The target is a vertebrate glutaredoxin-like protein.

Target sequence: TTFSPSDLKNFLIYTLTLFLSNFNICFNKPCPLCDEAKEVLEPYKKRFILQEVDITLPENSGWYDKYKYDIPVFHFNGKFLMKHRVDIQKFEDRLRKLELQSEGSQ

Starting antibody Fv, numbered sequentially along each chain: VH: QVQLQESGPGLVKPSETLSLTCTVSGGLISPSYWSWIRQPPGKGLEWIGYISSSGIPNYNPSLKSRVTISVDTAKNQFSLNLNSVTAADTAVYYCARAETVTLSDDYEYHAMDVWGQGTPVTVSS VL: DIVMTQSPLSLPVTPGEPASMSCRSSQSLLDDDGYNELDWYLQKPGQSPQLLIYLASKRFSGVSDRFSGSGSGTNFTLKISRVEAEDVGVYYCMQTDLQPYTFGPGTKVDIK

Computed backbone of the complex, before any changes:
């Protein structure tokens, strides 16, 4: 119980979780659809935090079983958003909805 | 079948930290969202927040400054810490699993399908 | 925050008869895909809540077909076609459209 409450106040309000696989023959390359997703989302990177979950890691075997045929899969603040390719309109709509709630709800 | 059990002290003094643990049995803690909910005496339910097995939490803003939810996948447990408690934090505390109840190939929805039995916590001098 | 209200707060029922209760939200619960993100829970006396209905109208696995949910947008209804003694408890609606997720105040169902 050494955690400071103030350290937790800085945790992410808007987290996009990307379930992906980093495994490939070259080892150093992320998946092509994951690269495409990051490029499309780059203009928005200051408005959300990207969390990557590599489903091929042993600690993520449950996610592998769930998503191995569907990657990349996107959750936004713990809630499913989309899969495969980024639907930028859907992403923008969800992000804007969250931002407006934060500004108007106190 | 997955089962959840809350544990922790039932009595906490004001200004101290409430610490609870939810132990998961009958399955592994990944790949779901693991939630805490509370119910003050004679009142309704309040969502506290949840955490994924990957360690990113989401908290009710009303509690965000005081709450920490954490996960320990090795012990198959997740935990709640609530700092600086007052009498208003007296409640029965529940842990719950939010699991997929998906409707179609392109839509996924999570609902709290398994709940713990609840553990009463009193904040008193 | 989305405010959830329920009516009636107390619902005395007679076994064998139908029962109906409502839940309203302060704003639409339709998500980006056109689904109403509203769940119903039953808390029987001395027990933890249990999921009955998700997405406004879908019965959770194992839930009796005597329970049905309907509604859209801001107005939702839970119906019990024929009340049984084990249906006694408090029924909560909960929205998951926007965080923080919020519950209604509950409808307490008692045998009369």
């Amino acid at each position: 119980t050494t955690f400071s409450p103030s350290d937790l106040k800085n945790f992410l309000i808007y987290t996009l979780t990307l379930f992906l696989s980093n495994f490939n023959i070259c080892f150093n390359k992320p998946c092509p659809l994951c690269d495409e997703a990051k490029e499309v989302l780059e203009p928005y990177k200051k408005r959300f935090i990207l969390q990557e979950v590599d489903i091929t890691l042993p600690e993520n075997s449950g996610w592998y079983d769930k998503y191995k045929y569907d990657i990349p899969v996107f959750h936004f603040n713990g809630k499913f958003l989309m899969k495969h390719r980024v639907d930028i309109q859907k992403f923008e709509d969800r992000l804007r909805k969250l931002e407006l709630q934060s500004e108007g709800s106190q | 079948q997955v089962q959840l059990q809350e544990s922790g002290p039932g009595l906490v003094k004001p200004s101290e930290t409430l610490s609870l643990t939810c132990t998961v049995s009958g399955g592994l803690i990944s790949p779901s969202y693991w939630s805490w909910i509370r119910q003050p005496p004679g009142k309704g339910l309040e969502w506290i927040g949840y955490i994924s097995s990957s360690g990113i939490p989401n908290y009710n803003p009303s509690l965000k400054s005081r709450v920490t939810i954490s996960v320990d996948t090795a012990k198959n447990q997740f935990s709640l810490n609530l700092n600086s408690v007052t009498a208003a934090d007296t409640a029965v505390y529940y842990c719950a699993r939010a699991e997929t109840v998906t409707l179609s190939d392109d839509y996924e929805y999570h609902a709290m399908d398994v709940w713990g039995q609840g553990t009463p916590v009193t904040v008193s001098s | 925050d989305i405010v959830m209200t329920q009516s009636p707060l107390s619902l005395p029922v007679t076994p064998g008869e139908p029962a109906s209760m409502s839940c309203r939200s302060s704003q639409s619960l339709l998500d980006d895909d056109g689904y109403n993100e509203l769940d119903w829970y039953l808390q029987k006396p001395g027990q933890s809540p249990q999921l009955l209905i998700y997405l406004a109208s879908k019965r959770f696995s194992g839930v009796s077909d005597r329970f049905s949910g309907s509604g859209s947008g801001t107005n939702f209804t839970l119906k019990i076609s024929r009340v049984e003694a084990e249906d006694v408890g408090v029924y909560y609606c909960m929205q998951t459209d926007l965080q923080p997720y919020t519950f209604g105040p509950g409808t307490k169902v008692d045998i009369k």

The structures and binding effects described here are a model's predictions, and none has been measured.

## Variant 1: Both third loops

Heavy Thr100 hydrogen-bonds to target Lys66, and heavy Glu108 forms a salt bridge with that lysine and contacts target Tyr67 and Phe80. Heavy Asp105 bonds to target Lys83, and light Asp97 to target Lys79 and Lys97. How does affinity change with heavy Thr100 to Ile, Asp105 to Glu and Glu108 to Gln, plus light Asp97 to Thr?

Prediction: It falls. No reliable pose emerges, perhaps because the target's lysines lose two acidic partners. The starting design remains the baseline.

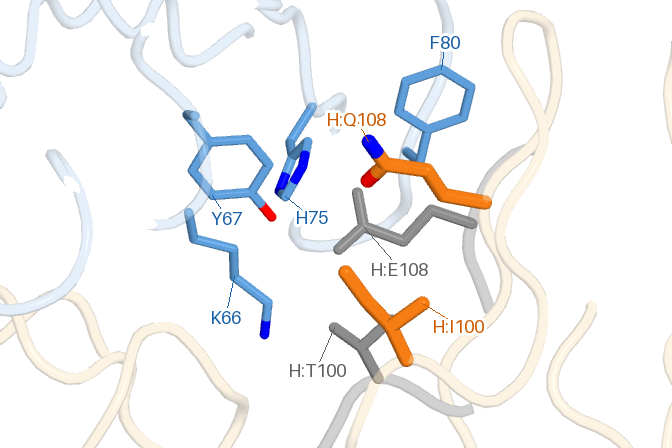
Heavy Glu108 to Gln and Thr100 to Ile near target Lys66, Tyr67 and Phe80, with old side chains gray, new ones orange and target residues blue. Dashes in these pictures mark polar contacts in a single prediction; some don't hold up in repeat predictions, and the text doesn't count them.

## Variant 2: Three acids and a serine

Heavy Ser32 grazes target Trp63, heavy Asp105 and Glu108 engage target Lys83 and Lys66, and light Asp32 pairs with target Arg94. What do heavy Ser32 to Val, Asp105 to Arg and Glu108 to Ile, with light Asp32 to Trp, do to affinity?

Prediction: They reduce it. The model cannot place this variant with confidence. Trading three acids for an arginine and two hydrophobic residues probably suits this basic surface poorly.

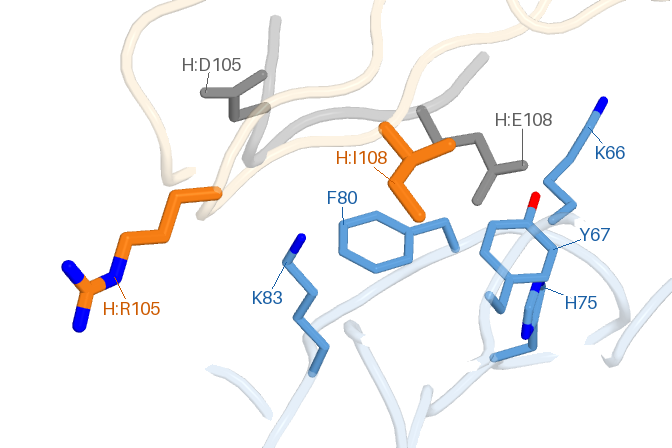
Heavy Glu108 to Ile and Asp105 to Arg near target Lys66, Tyr67, Phe80 and Lys83.

## Variant 3: Heavy 52 and light 32

Heavy Ser52 in CDR-H2 has no stable contact, while light Asp32 in CDR-L1 pairs with target Arg94. Should we expect heavy Ser52 to Glu and light Asp32 to Leu to change binding?

Prediction: Yes, for the better, and this becomes the baseline. The longer Glu52 reaches target Trp63, His75 and Gly78, hydrogen-bonding to the histidine. Light Leu32 rests against target Lys90 and Asp93. Together, these contacts apparently outweigh the lost salt bridge.

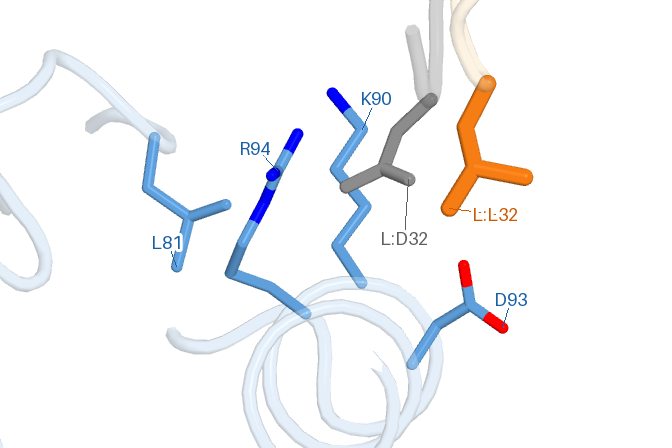
Light Asp32 to Leu near target Lys90, Asp93 and Arg94.

## Variant 4: Across the heavy loops

Heavy Tyr33 touches target Lys79 and bonds to the Phe80 backbone, and heavy Ser54 bonds to target Gln51. Heavy Ser32 and Asp106 make only glancing contacts. Is a variant with heavy Ser32 to Trp, Tyr33 to Arg, Ser54 to Thr and Asp106 to Thr worth making for tighter binding?

Prediction: No, it probably binds far worse. No dependable pose is found. Arginine beside target Lys79 may be repelled, and tryptophan may crowd the loop.

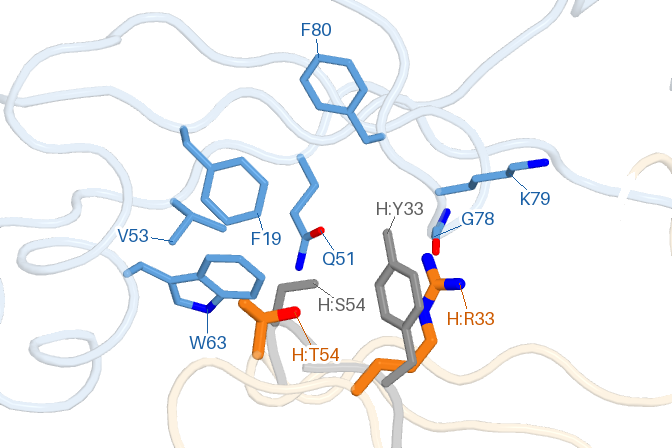
Heavy Ser54 to Thr and Tyr33 to Arg, laid onto the earlier pose near target Gln51, Lys79 and Phe80.

## Variant 5: Heavy 31 and 56

Heavy Pro31 lies against target Gly62, Trp63 and Lys66, and heavy Ile56 against target Thr15, Gln51 and Gly78. What happens to affinity with Pro31 to Leu and Ile56 to Phe?

Prediction: It falls, so the baseline stays. Leu31 finds no lasting contact, Phe56 moves to target Asn22, and heavy Ser53 loses its bond to target Trp63. The larger side chains seem not to fit the loops as currently arranged.

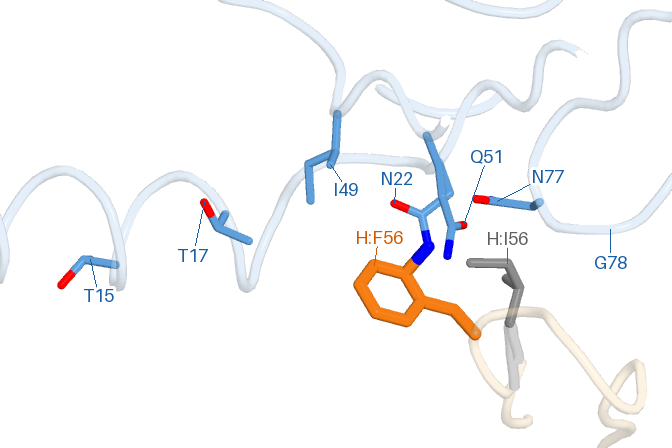
Heavy Ile56 to Phe near target Thr15, Asn22, Gln51 and Gly78.

## Variant 6: Smaller side chains

Heavy Pro31 still covers target Gly62, Trp63 and Lys66. Heavy Tyr50 bonds to the target Gly78 backbone, and heavy Asp105 now only brushes target Lys83 and His84. What do Pro31 to Gly, Tyr50 to Ser and Asp105 to Ser do to affinity?

Prediction: They raise it, giving a new baseline. Ser50 loses contact, but Gly31 and Ser105 make backbone hydrogen bonds to target Lys66 and Lys83, respectively. Heavy Ser30 now engages target Asn60 and Gly62, suggesting that removing the rigid proline lets CDR-H1 settle differently.

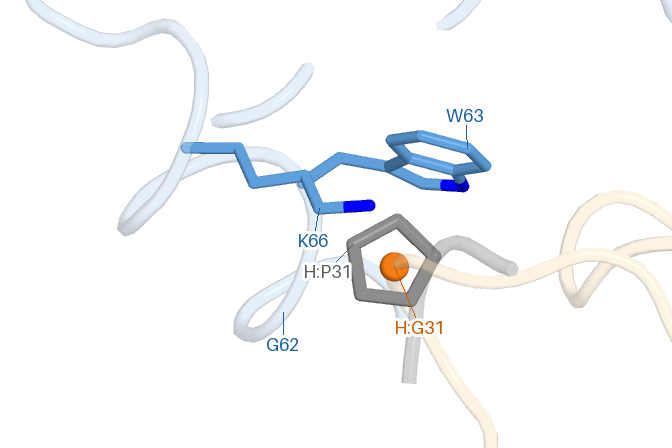
Heavy Pro31 to Gly near target Gly62, Trp63 and Lys66.

## Variant 7: CDR-H1 and heavy 56

Heavy Gly31 bonds to target Lys66. Heavy Leu28 skims target Ser61 and Gly62, heavy Ser32 target Trp63, and heavy Ile56 target Thr15 and Gln51. Will Leu28 to Ser, Gly31 to Leu, Ser32 to Asn and Ile56 to Phe alter binding?

Prediction: Yes, they improve it, and all four carry forward. Leu31 covers target Gly62, Trp63 and Lys66, while Phe56 lies on target Gln51 and Val53. Ser28 and Asn32 touch little, but heavy Ser30 gains bonds to target Ser61 and Gly62. Leu31 and Phe56 fared poorly in variant 5, so their value probably depends on the surrounding residues.

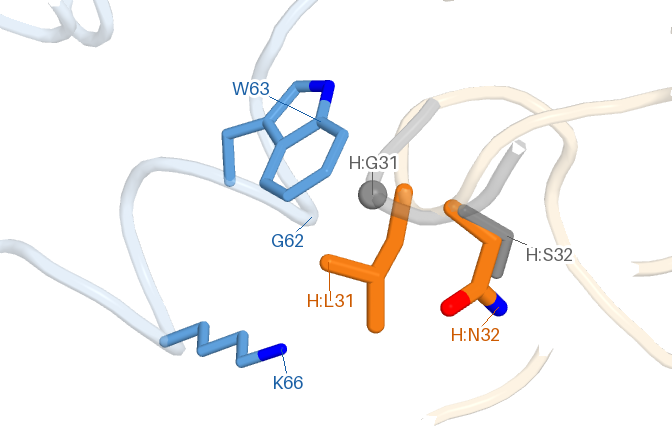
Heavy Gly31 to Leu and Ser32 to Asn near target Gly62, Trp63 and Lys66.

## Variant 8: Heavy 53 and light 37

Heavy Ser53 hydrogen-bonds to target Asn60, Trp63 and the Glu59 backbone. Light Glu37 pairs with target Lys79. Is heavy Ser53 to Ala with light Glu37 to Asp worth synthesizing?

Prediction: No, it likely binds worse. Asp37 keeps the salt bridge, but Ala53 has no hydroxyl and loses the serine's hydrogen bonds, which is the likelier cause.

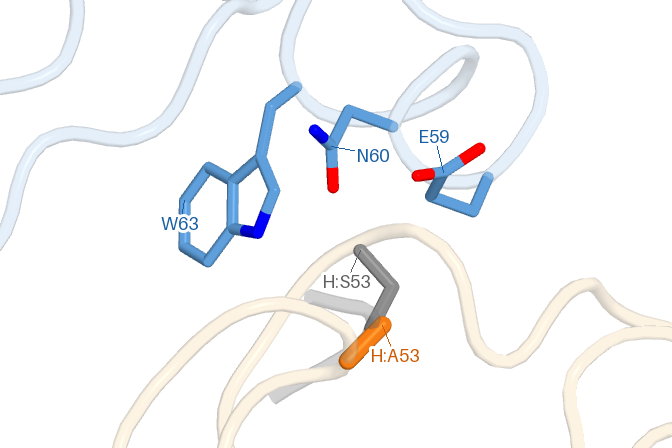
Heavy Ser53 to Ala near target Glu59, Asn60 and Trp63.

## Variant 9: Heavy 50 and CDR-H3

Heavy Ser50 and Ala111 have no steady partners. Heavy Ser105 bonds through its backbone to target Lys83, and heavy His110 grazes target His75 and Phe80. How does affinity respond to Ser50 to Tyr, Ser105 to Asp, His110 to Asn and Ala111 to Ile?

Prediction: It rises, and the baseline takes all four. The restored Tyr50 bonds to the backbone of target Asn77 and Gly78, and the restored Asp105 forms a salt bridge with target Lys83. Asn110 also bonds to the Gly78 backbone, while Ile111 stays out of contact. The added polar pairings plausibly share the credit.

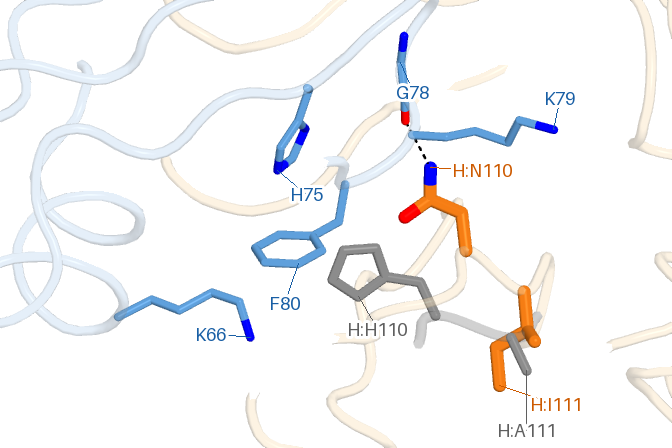
Heavy His110 to Asn and Ala111 to Ile near target His75, Gly78 and Phe80.

## Variant 10: Packing positions

Heavy Phe56 spans target Gln51, Glu52 and Val53, heavy Thr100 and Thr102 contact target Lys66, and light Leu98 touches target Gln101. What do heavy Phe56 to Leu, Thr100 to Tyr and Thr102 to Ser, with light Leu98 to Ile, do to affinity?

Prediction: They lower it. Tyr100 and Ile98 maintain packing, but Leu56 reaches only target Gln51, and Ser102 loses the threonine's hydrogen bond. A flat ring may cover this target strand better than leucine.

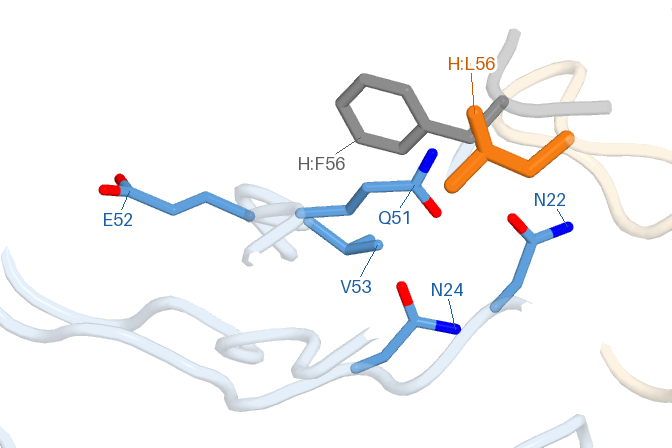
Heavy Phe56 to Leu near target Gln51, Glu52 and Val53.

## Variant 11: CDR-H2 and light 27

Heavy Glu52 now only brushes target Val53, Asn60 and Trp63. Heavy Ser54 touches that valine and bonds to the asparagine, while light Gln27 has no regular partner. Should binding survive heavy Glu52 to Tyr and Ser54 to Val, with light Gln27 to Asn?

Prediction: It weakens greatly, and the pose shifts. Tyr52 bonds to target Thr17 and Val54 packs against target Phe19, Val53 and Trp63, but heavy Ser30 loses target Asn60 and Ser61. The new contacts seem to come at CDR-H1's expense.

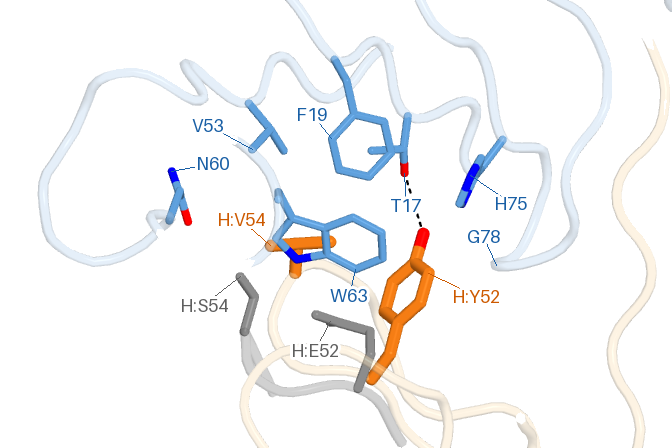
Heavy Ser54 to Val and Glu52 to Tyr near target Thr17, Phe19, Val53 and Trp63, with the old binder laid onto the new pose.

## Variant 12: Two heavy-chain acids

Heavy Glu52 sits loosely by target Trp63, and heavy Asp105 pairs with target Lys83. Is Glu52 to Asp with Asp105 to Gly a promising route to tighter binding?

Prediction: No, it probably binds much worse. Asp52 packs against target Trp63, but the salt bridge disappears, the pose moves, and heavy Ser30 again loses contacts. Serine was tolerated at 105 earlier, so lost charge may not be the whole explanation.

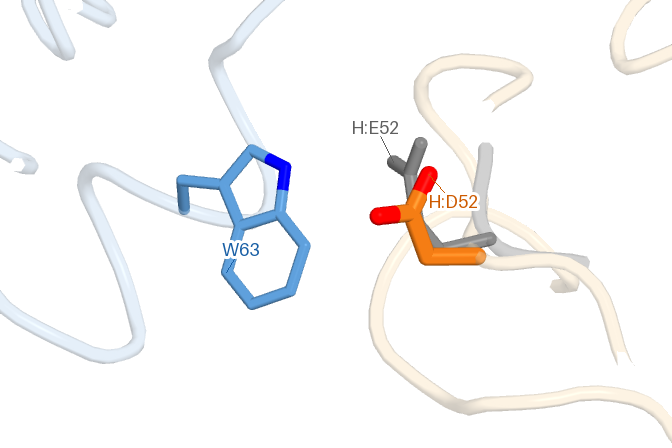
Heavy Glu52 to Asp near target Trp63, with the old binder laid onto the new pose.

## Variant 13: Arginines and shorter side chains

Heavy Leu31 and Ser53 both contact target Trp63 and its neighbors, heavy Asn110 bonds to target Gly78, and light Glu37 pairs with target Lys79. Where does affinity go with heavy Leu31 to Arg, Ser53 to Gly and Asn110 to Arg, plus light Glu37 to Asp?

Prediction: It drops sharply. Arg110 and Asp37 preserve the old bonds, but Arg31 touches only target Gly62, and Gly53 loses the serine's network. With heavy Ser30 also losing contacts, the damage likely centers on this patch.

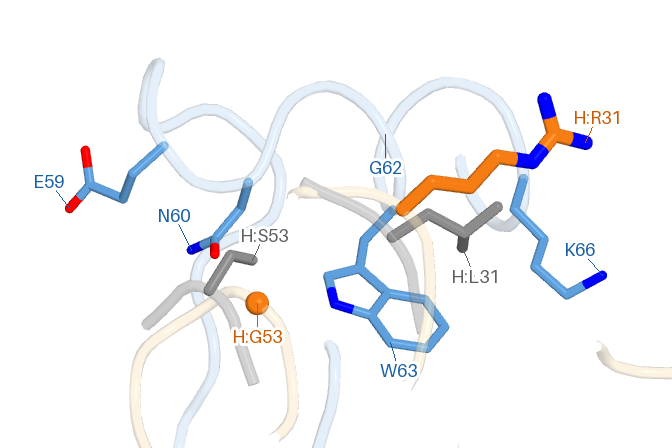
Heavy Leu31 to Arg and Ser53 to Gly near target Glu59, Asn60, Trp63 and Lys66.

## Variant 14: CDR-L1

Light Asp33 forms salt bridges with target Lys90 and Arg94, and light Glu37 with target Lys79. Light Gln27 makes no stable contact. What do Gln27 to Thr, Asp33 to Gln and Glu37 to Trp do to affinity?

Prediction: They reduce it greatly. Gln33 only grazes target Lys90, and Trp37 packs against target Lys79 without balancing its charge. Losing these salt bridges, along with that of heavy Asp105, probably explains the fall.

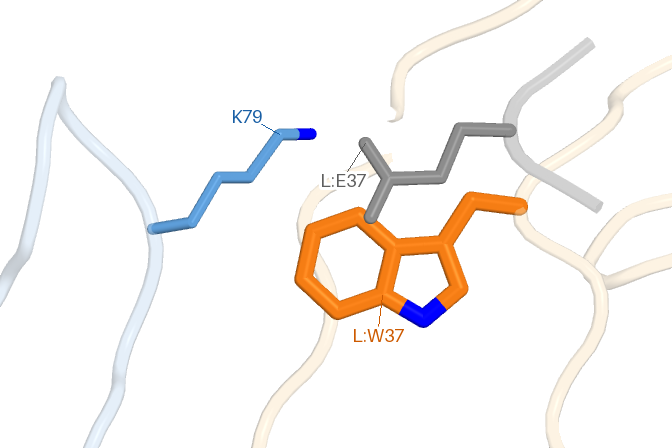
Light Glu37 to Trp beside target Lys79.

## Variant 15: Two hydroxyls

Heavy Ser30 contacts the target from Asn60 to Trp63 through packing and hydrogen bonds, while heavy Tyr107 skims target Phe80. Will Ser30 to Val and Tyr107 to Phe leave binding intact?

Prediction: No, it becomes far weaker. Phe107 behaves much like the tyrosine, but Val30 only grazes target Gly62 and Trp63. A branched, nonpolar side chain seems ill suited to this close polar fit.

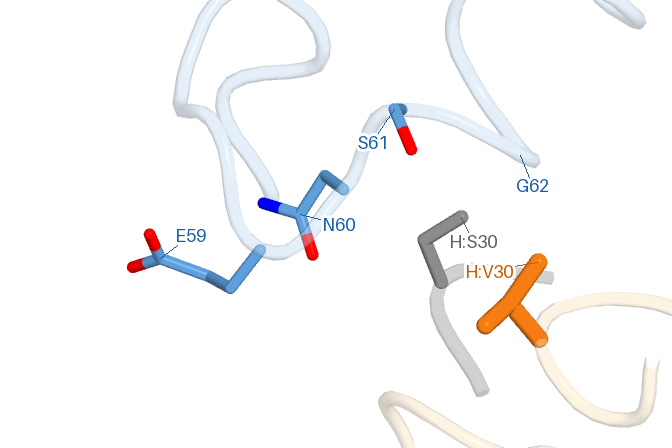
Heavy Ser30 to Val near target Asn60, Ser61 and Gly62.

## Variant 16: Histidines and charges

Heavy Tyr50 bonds to target Asn77 and Gly78, and heavy Ser53 to target Glu59, Asn60 and Trp63. Heavy Asn32 and light Gln27 touch little or nothing. Is it worth making heavy Asn32 to Lys, Tyr50 to His and Ser53 to His, with light Gln27 to Glu?

Prediction: No, binding looks far worse. His50 keeps only target Asn77 and His53 only target Glu59, while Lys32 and Glu27 find no partners. The pose shifts and heavy Ser30 loses contacts, possibly because histidine is too bulky at 53.

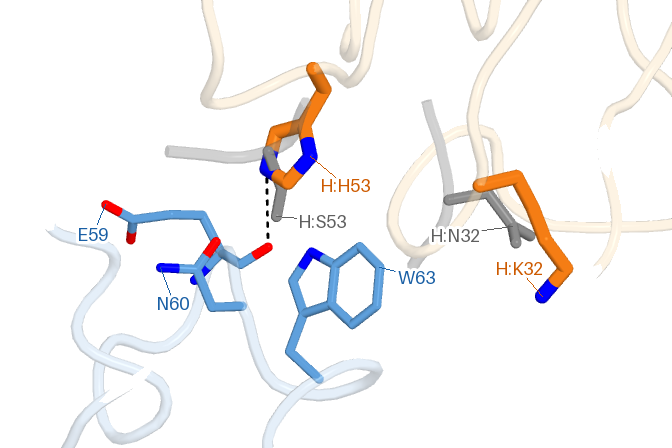
Heavy Ser53 to His and Asn32 to Lys near target Glu59, Asn60 and Trp63.

## Variant 17: Heavy 30 and light 97

Heavy Ser30 bonds to target Ser61, Gly62 and Trp63. Light Asp97 bonds through its backbone to target Lys79 and pairs with target Lys97. How does affinity change with heavy Ser30 to Asn and light Asp97 to Gly?

Prediction: It holds about steady, and the baseline stays. Asn30 retains hydrogen bonds to all three partners, suggesting that another small polar residue can serve. Gly97 loses its bonds, so these may be dispensable or offset by Asn30.

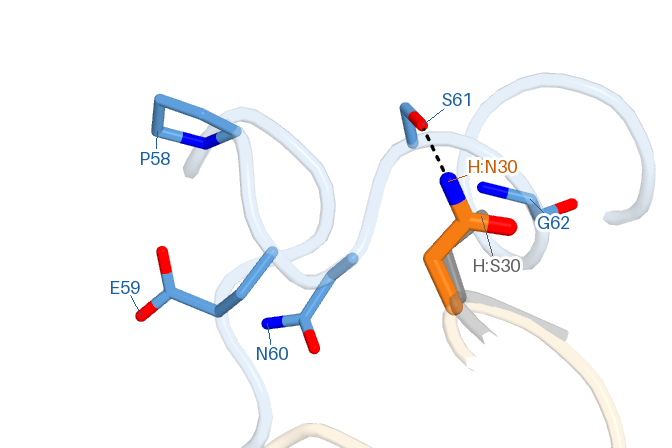
Heavy Ser30 to Asn near target Glu59, Asn60, Ser61 and Gly62.

## What the target favors

Variant 9 is the best design overall, with a confidently modelled interface and far better predicted binding than the start. Its net substitutions are heavy Leu28 to Ser, Pro31 to Leu, Ser32 to Asn, Ser52 to Glu, Ile56 to Phe, His110 to Asn and Ala111 to Ile, plus light Asp32 to Leu.

Final sequence: VH: QVQLQESGPGLVKPSETLSLTCTVSGGSISLNYWSWIRQPPGKGLEWIGYIESSGFPNYNPSLKSRVTISVDTAKNQFSLNLNSVTAADTAVYYCARAETVTLSDDYEYNIMDVWGQGTPVTVSS VL: DIVMTQSPLSLPVTPGEPASMSCRSSQSLLDLDGYNELDWYLQKPGQSPQLLIYLASKRFSGVSDRFSGSGSGTNFTLKISRVEAEDVGVYYCMQTDLQPYTFGPGTKVDIK

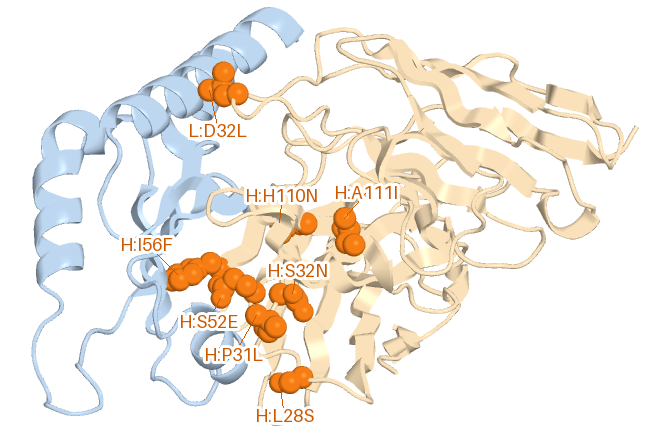
The final complex, with the target pale blue, the binder pale orange and side chains that differ from the start as orange spheres.

Every variant combines substitutions, so single-position preferences are inferences. Around target Glu59 to Trp63, the predictions favor small hydrogen-bonding residues: Ser or Asn at heavy 30 and Ser at heavy 53 and 54. With these loops in place, they favor Leu at heavy 31 over target Trp63, and Phe at heavy 56 along target Gln51 to Val53. Heavy Tyr33, Tyr50 and Asn110 supply hydrogen bonds around target His75 to Gly78.

The basic surface favors acids: heavy Glu108 for target Lys66, heavy Asp105 for target Lys83, light Glu37 for target Lys79, and light Asp33 for target Lys90 and Arg94. The acids at light 32 and 97 appear more negotiable.

The predictions argue against removing several acids at once, adding positive charge near the target's lysines, replacing heavy Ser53, or making CDR-H2 changes that loosen the hold of heavy Ser30.